User: An arginine on a loop stands out beside the largely hydrophobic, helical site on this target, a CBS domain-containing protein from a Poribacteria bacterium. How does the starting minibinder meet that surface?

Target: MDARAMYSPISSLSFHKPITVETGASVPDVILCMQEGDPNHERGTGCILVVKEKQLIGIVTERDLMQKVIGKNLDANDVIVNTIMTESPDSLMIDDPIAFALNIMHFDRCRHVPLVDENQVPVGIVSSRDIVAYSAEFLKMDNNQIDGER

Starting binder: MSPEELAKEINKFLEEHGLDKDFGISASVEDDKVVIRFPEYGLTVILTKEEAEELLEKLEEYEPEFSSVKNPFIALFKFLLTIAEAFRELNN

The two are predicted to dock like this:
């Protein structure tokens, strides 16, 4: 089997622009961002990056909300994102190989990897769903009979 | 092999490499075609009998590579690429 696809850069994927909140944002504001997305991005996301002075400091997911707020029976109005986020998450650049993202997902037990520039400014998010979608594009190009949600 | 036998062998491969456990991936038969579902990703791949035969042949060929992989996301990606390769072999 040819492993060359895993060495393709992350820029080969259809990754998403990051949706961010500032350090100290409230959980209700995080939830609203997850549901609405940014003004120029039509879809909500299950993953928000936390920034301080434009630089990545954390990541928060729907799972974090379920486990650390709802599962703890906390009042979301009394919780700021900094207390439930993953601090200083492992990140990559868009020129890094797809294989690096797969490794981070495994070792960090996560489904989302932040993408940053050389100044730690978020430029995107790549997920296991994006990697599966990339693989499925190979299937679509070779077989127009692939059916299901894409 | 019948589509039912092919799906059974593909499911055996999925179980041997933890892809059923890690991602809920399964193979079944619908209308004499082999259907592989990836429920976490909302993906369904429909294979003719011939495509499923080619896939199984390649999975057997690549068995040592799958056996050495400990990262379930790498295994998932390799599995999807193997399906794509089987399609390419039949449609070139």
């Amino acid at each position: 089997m040819d492993a060359r696809a895993m060495y393709s850069p992350i820029s080969s994927l259809s990754f998403h622009k990051p949706i961010t909140v500032e350090t100290g944002a409230s959980v209700p504001d995080v939830i609203l961002c997850m549901q609405e997305g940014d003004p120029n991005h039509e879809r909500g996301t299950g993953c928000i990056l936390v920034v301080k002075e434009k630089q990545l400091i954390g990541i928060v997911t729907e799972r974090d909300l379920m486990q650390k707020v709802i599962g703890k029976n906390l009042d979301a109005n009394d919780v700021i994102v900094n207390t439930i986020m993953t601090e200083s998450p492992d990140s990559l650049m868009i020129d890094d190989p797809i294989a690096f993202a797969l490794n981070i997902m495994h070792f960090d037990r996560c489904r989302h990897v932040p993408l940053v520039d050389e100044n730690q400014v978020p430029v995107g998010i790549v997920s296991s769903r994006d990697i599966v979608a990339y693989s499925a594009e190979f299937l679509k190009m070779d077989n127009n009979q692939i059916d299901g949600e894409r | 092999m019948s589509p039912e036998e092919l799906a059974k062998e593909i499911n055996k491969f999925l179980e041997e490499h933890g892809l059923d456990k890690d991602f809920g991936i399964s193979a079944s038969v619908e209308d004499d075609k082999v259907v592989i579902r990836f429920p976490e990703y909302g993906l369904t791949v429909i294979l003719t009998k011939e495509e499923a035969e080619e896939l199984l042949e390649k999975l057997e060929e690549y068995e040592p590579e799958f056996s050495s992989v400990k990262n379930p996301f790498i295994a998932l990606f390799k599995f999807l690429l193997t399906i794509a390769e089987a399609f390419r072999e039949l449609n070139n």

Model: That arginine, the target's Arg111, forms a salt bridge with binder Glu40. The binder's fourth helix supplies most other contacts, laying nonpolar side chains along the target's helices. Every structure and binding effect described here comes from computation, not experiment.

User: Is binding preserved, improved or reduced with tyrosine in place of binder Glu65?

Model: Reduced, the prediction says. Glu65, on the third helix, rests against the target's Met1, whereas tyrosine only grazes Met1 and Met6. The ring apparently finds no useful seat there. The starting design remains the incumbent, the best so far and the basis for the next candidate.

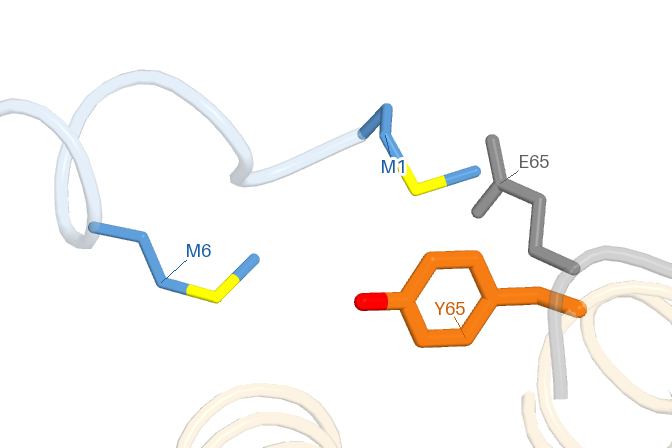
Tyrosine (orange) in place of binder Glu65 (gray), with target Met1 and Met6 in blue. In every panel, a dashed line is a polar contact in that particular model; the text goes by what most predictions agree on, which may be fewer bonds.

User: Does leucine in place of binder Phe77 help or hurt?

Model: It hurts predicted binding badly. From the fourth helix, Phe77 nestles among target Ala5, Met6, Leu102, Ile131, Tyr134 and Ser135. With leucine, no reliable bound arrangement emerges. Leucine is hydrophobic too, but probably cannot fill the space that the broad ring occupies.

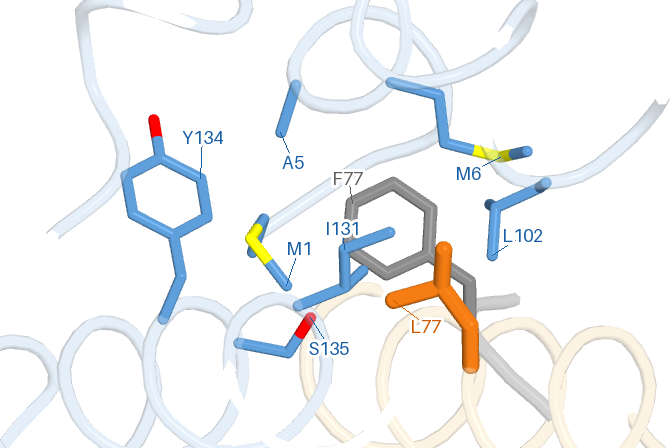
Leucine in place of binder Phe77, with target Ala5, Met6, Leu102, Ile131, Tyr134 and Ser135.

User: With arginine in place of binder Ile46, does the candidate bind more tightly or more loosely than the incumbent?

Model: Neither; it is predicted to bind about as well. Neither side chain keeps a lasting contact with the target from this third-strand position. The replacement is not kept.

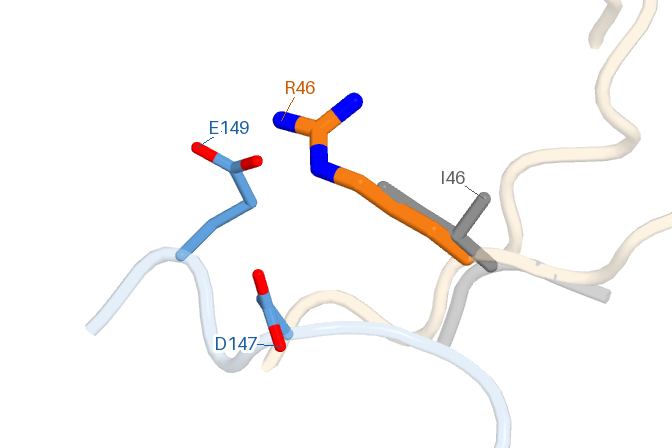
Arginine in place of binder Ile46, with target Asp147 and Glu149.

User: Would you expect tryptophan in place of binder Glu65 to destabilise the complex?

Model: Yes, the modelled complex is destabilised. Glutamate's contact with target Met1 disappears, and tryptophan settles against nothing else on the target. Both aromatic replacements lose ground, suggesting that this spot has little use for a large ring.

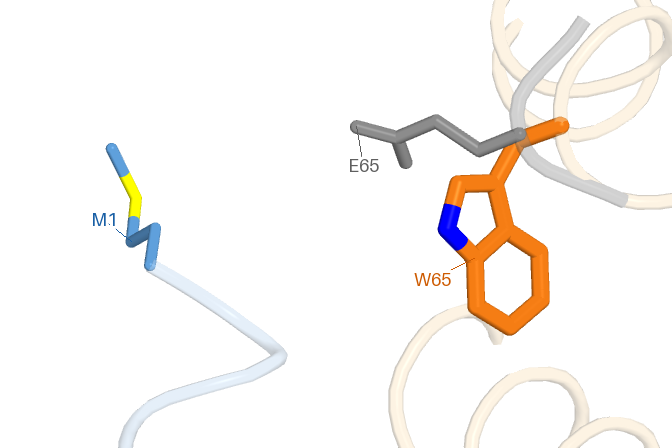
Tryptophan in place of binder Glu65, with target Met1.

User: Explain whether tyrosine in place of binder Leu80 gains or loses affinity.

Model: It loses a great deal of predicted affinity. Leu80, on the fourth helix, lies against target Val132 and Ser135, while the tyrosine candidate cannot be placed on the target with confidence. A long, rigid ring may be too much for the gap between the helices.

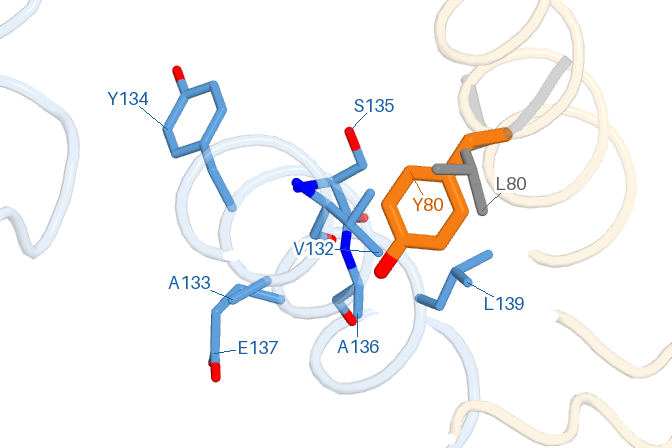
Tyrosine in place of binder Leu80, overlaid on the incumbent's pose, with target Val132, Ser135, Ala136 and Leu139.

User: Does methionine in place of binder Phe73 preserve, improve or reduce binding?

Model: It sharply reduces computed binding. Phe73, early in the fourth helix, touches target Leu102, Met105, His106, Arg111 and Ser128. Methionine leaves the binder's placement uncertain. A flat aromatic face suits histidine and arginine as well as nonpolar neighbours, and a flexible chain is presumably a poor substitute.

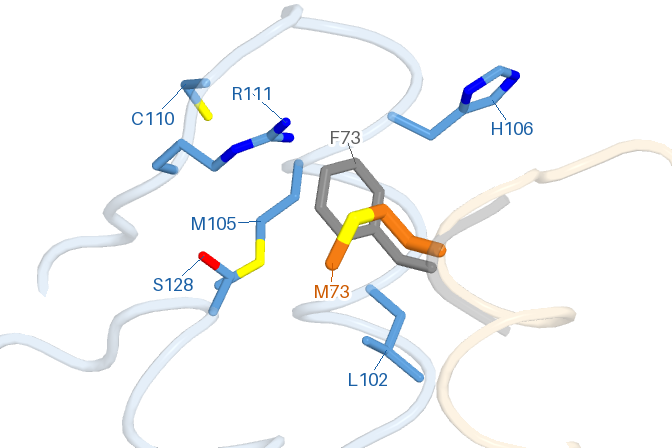
Methionine in place of binder Phe73, with target Leu102, Met105, His106, Arg111 and Ser128.

User: Does methionine in place of binder Leu80 help or hurt?

Model: Neither, by prediction. Methionine keeps the contact with target Ser135 but trades Val132 for Ala136, while binder Leu76 picks up target Val132. The exchange seems to balance out, and the incumbent retains leucine.

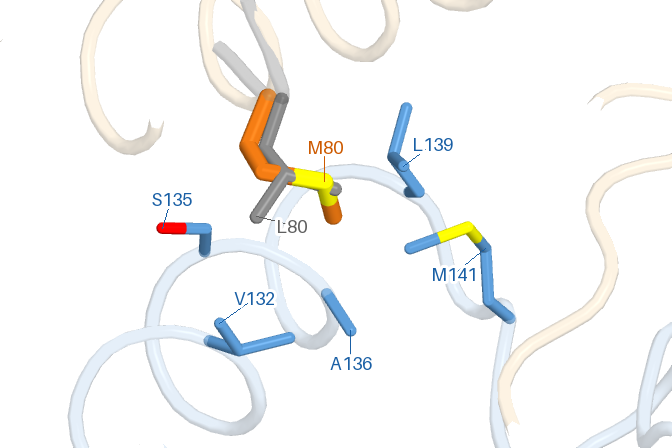
Methionine in place of binder Leu80, with target Val132, Ser135 and Ala136.

User: Is binding tighter or looser with methionine in place of binder Leu81?

Model: Tighter than the incumbent's, as modelled. On the fourth helix, Leu81 meets target Ala5 and Phe138. Methionine keeps Phe138 and exchanges Ala5 for Ser135, which binder Phe77 stops touching. Its pliable, sulfur-bearing chain may fit better against the target's aromatic ring, though the contacts alone do not settle why. This candidate becomes the incumbent, carrying Met81 forward.

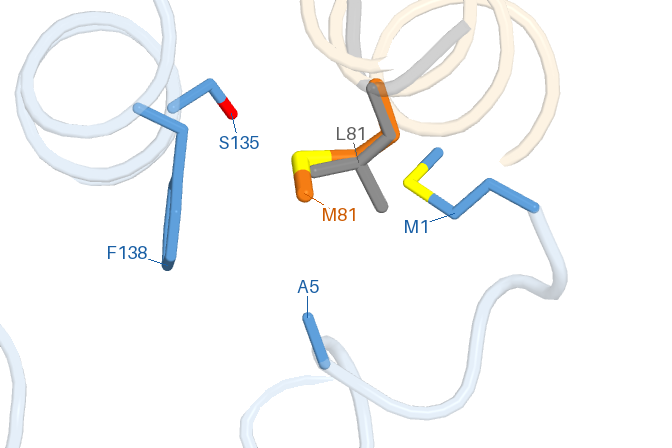
Methionine in place of binder Leu81, with target Ala5, Ser135 and Phe138.

User: Would serine in place of binder Ile74 destabilise the complex?

Model: Yes, a less stable complex is expected. Ile74, on the fourth helix, presses against target Met6 and Leu102, which the small, polar serine scarcely reaches. Binder Phe77 regains target Ser135, but that apparently cannot repay the lost hydrophobic packing.

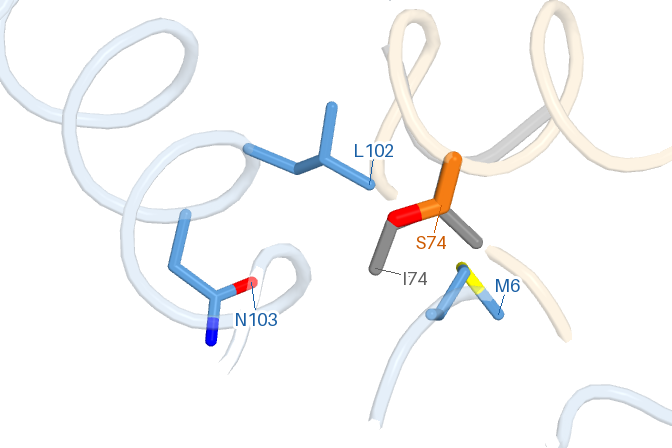
Serine in place of binder Ile74, with target Met6, Leu102 and Asn103.

User: Does the binder gain or lose affinity with arginine in place of its Glu40?

Model: It loses heavily in computed affinity. This loop position keeps its backbone hydrogen bond to target Arg129, but the salt bridge with target Arg111 gives way to two positive charges close together. Binder Phe73 also loses its contact with Arg111, so the repulsion probably disturbs nearby packing too.

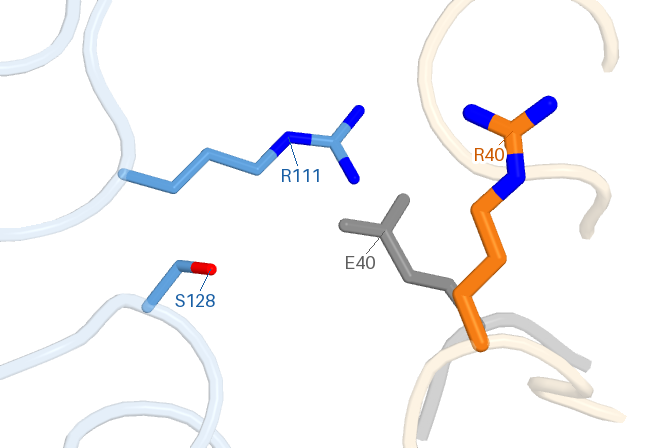
Arginine in place of binder Glu40, with target Arg111 and Ser128.

User: Is binding preserved, improved or reduced with alanine in place of binder Pro72?

Model: Preserved, according to the prediction. Pro72 begins the fourth helix and leans on target His106; alanine makes a backbone hydrogen bond to that histidine instead. The proline ring seems dispensable, but with nothing gained, the incumbent stands.

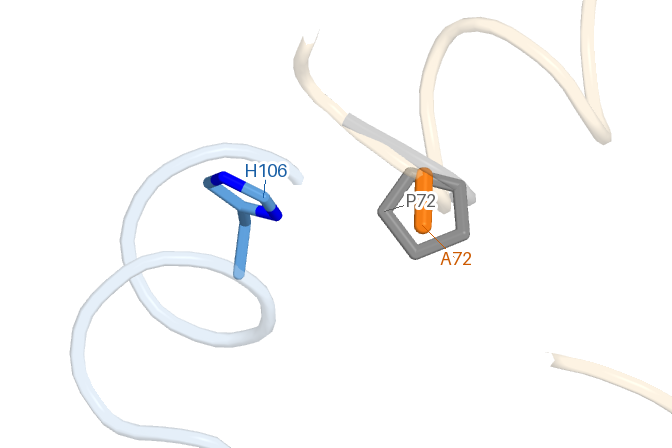
Alanine in place of binder Pro72, with target His106.

User: And does leucine in place of binder Pro72 help or hurt?

Model: It is predicted to hurt severely. Where proline sits against target His106, leucine yields no dependable complex. Since alanine is tolerated, the likelier trouble is leucine's bulk rather than the loss of proline's rigidity.

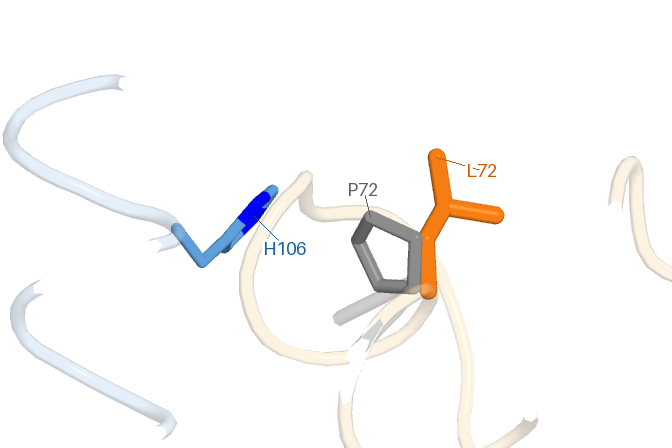
Leucine in place of binder Pro72, overlaid on the incumbent's pose, with target His106.

User: Does leucine in place of binder Lys33 make binding tighter or looser?

Model: Neither; modelled binding is about the same. This second-strand position has no persistent contact with the target before or after, which plausibly explains why removing its charge matters little. Lysine stays.

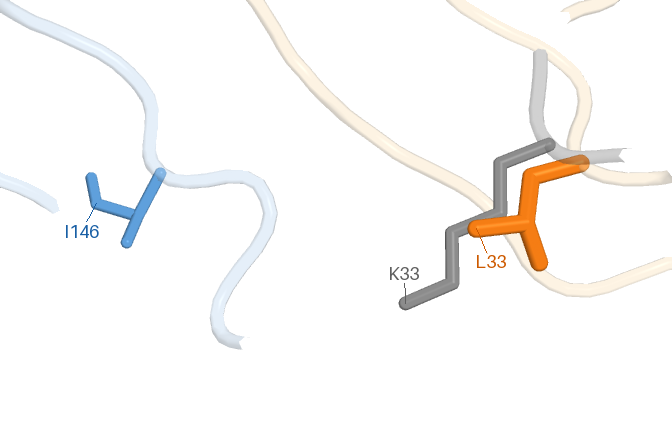
Leucine in place of binder Lys33, with target Ile146.

User: Would you expect isoleucine in place of binder Leu80 to destabilise the complex?

Model: No, the complex is predicted to be stabilised. Isoleucine keeps leucine's contacts with target Val132 and Ser135 and adds Leu139. Elsewhere, binder Leu43, Phe77 and Lys78 gain contacts with target Ala136, Ser135 and Met6, respectively. Isoleucine is the same size as leucine but branches nearer the backbone, so shape may be seating the whole helix more snugly. The new incumbent carries both Ile80 and Met81.

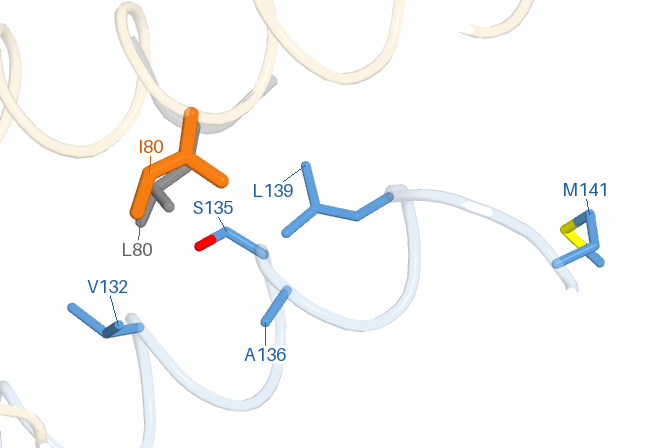
Isoleucine in place of binder Leu80, with target Val132, Ser135, Ala136 and Leu139.

User: Explain whether arginine in place of binder Ile80 gains or loses affinity against that incumbent.

Model: It loses predicted affinity by a wide margin. Arginine hydrogen-bonds to the backbone of target Val132, Tyr134 and Ser135 and lies against Val132 and Phe138, but gives up Leu139, and the binder shifts. Binder Phe38 and Leu43 now meet target Val132. However, binder Leu43 and Phe77 leave target Ala136 and Ser135, respectively, and binder Glu40 loses its backbone hydrogen bond to target Arg129. The new bonds probably cannot offset forcing a long, charged side chain into a nonpolar seam.

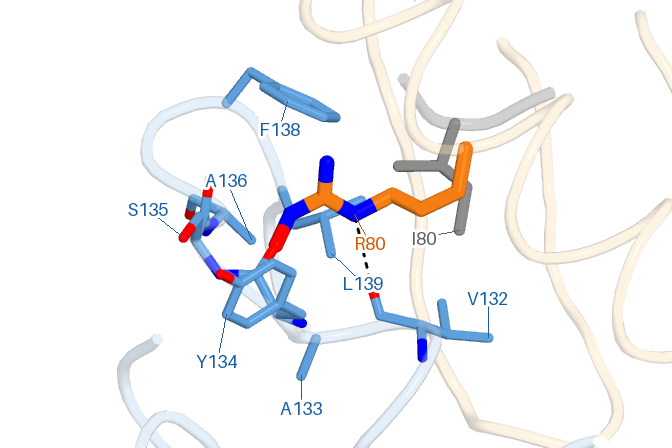
Arginine in place of binder Ile80, with target Val132, Tyr134, Ser135, Phe138 and Leu139.

User: Is binding preserved, improved or reduced with methionine in place of binder Lys78?

Model: Preserved, as computed. From the fourth helix, lysine touches target Met1 and Met6, while methionine touches only Met1. Neither the charge nor the extra contact appears decisive, and the incumbent is unchanged.

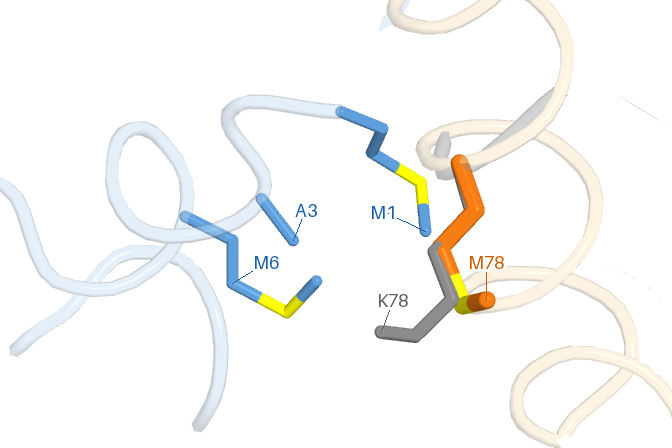
Methionine in place of binder Lys78, with target Met1, Ala3 and Met6.

User: Which design comes out best overall?

Model: The one with isoleucine in place of Leu80 and methionine in place of Leu81. Its predicted binding is far better than the starting design's, and its interface is modelled with confidence.

Final binder: MSPEELAKEINKFLEEHGLDKDFGISASVEDDKVVIRFPEYGLTVILTKEEAEELLEKLEEYEPEFSSVKNPFIALFKFIMTIAEAFRELNN

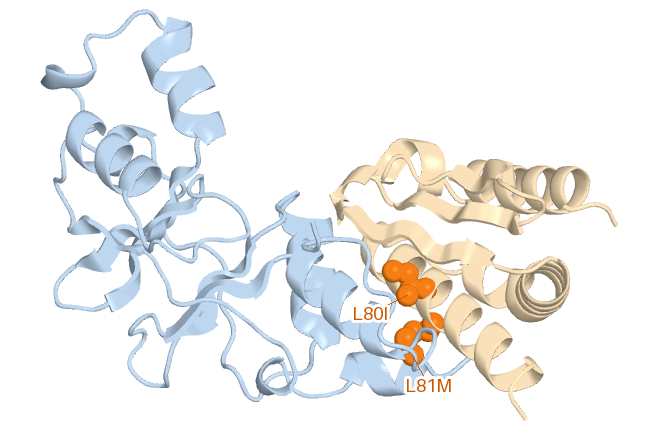
The whole final complex, with the target pale blue, the binder pale orange, and binder Ile80 and Met81 as orange spheres.

User: What does this target want from a binder?

Model: The predictions favor a closely fitted hydrophobic helix face. Phenylalanines at binder positions 73 and 77 anchor it, the first beside target His106 and Arg111, the second among target Met6, Leu102, Ile131 and Tyr134. Between them, position 74 does better with nonpolar isoleucine than with serine. Farther along, isoleucine at 80 and methionine at 81 best match the target stretch from Val132 to Leu139, among the residues tried.

Beside that face, the predictions favor an acidic residue at binder position 40, opposite target Arg111, and a compact one, proline or alanine, at 72. Binder Tyr41 and Asn71 contribute hydrogen bonds, though no replacement tests their importance. Binder positions 33, 46 and 78 accept the replacements tried without benefit.

For predicted binding, the things to avoid in the binder are positive charge at 40, large rings at 65, bulk at 72, tyrosine or arginine at 80, and the loss of either aromatic anchor.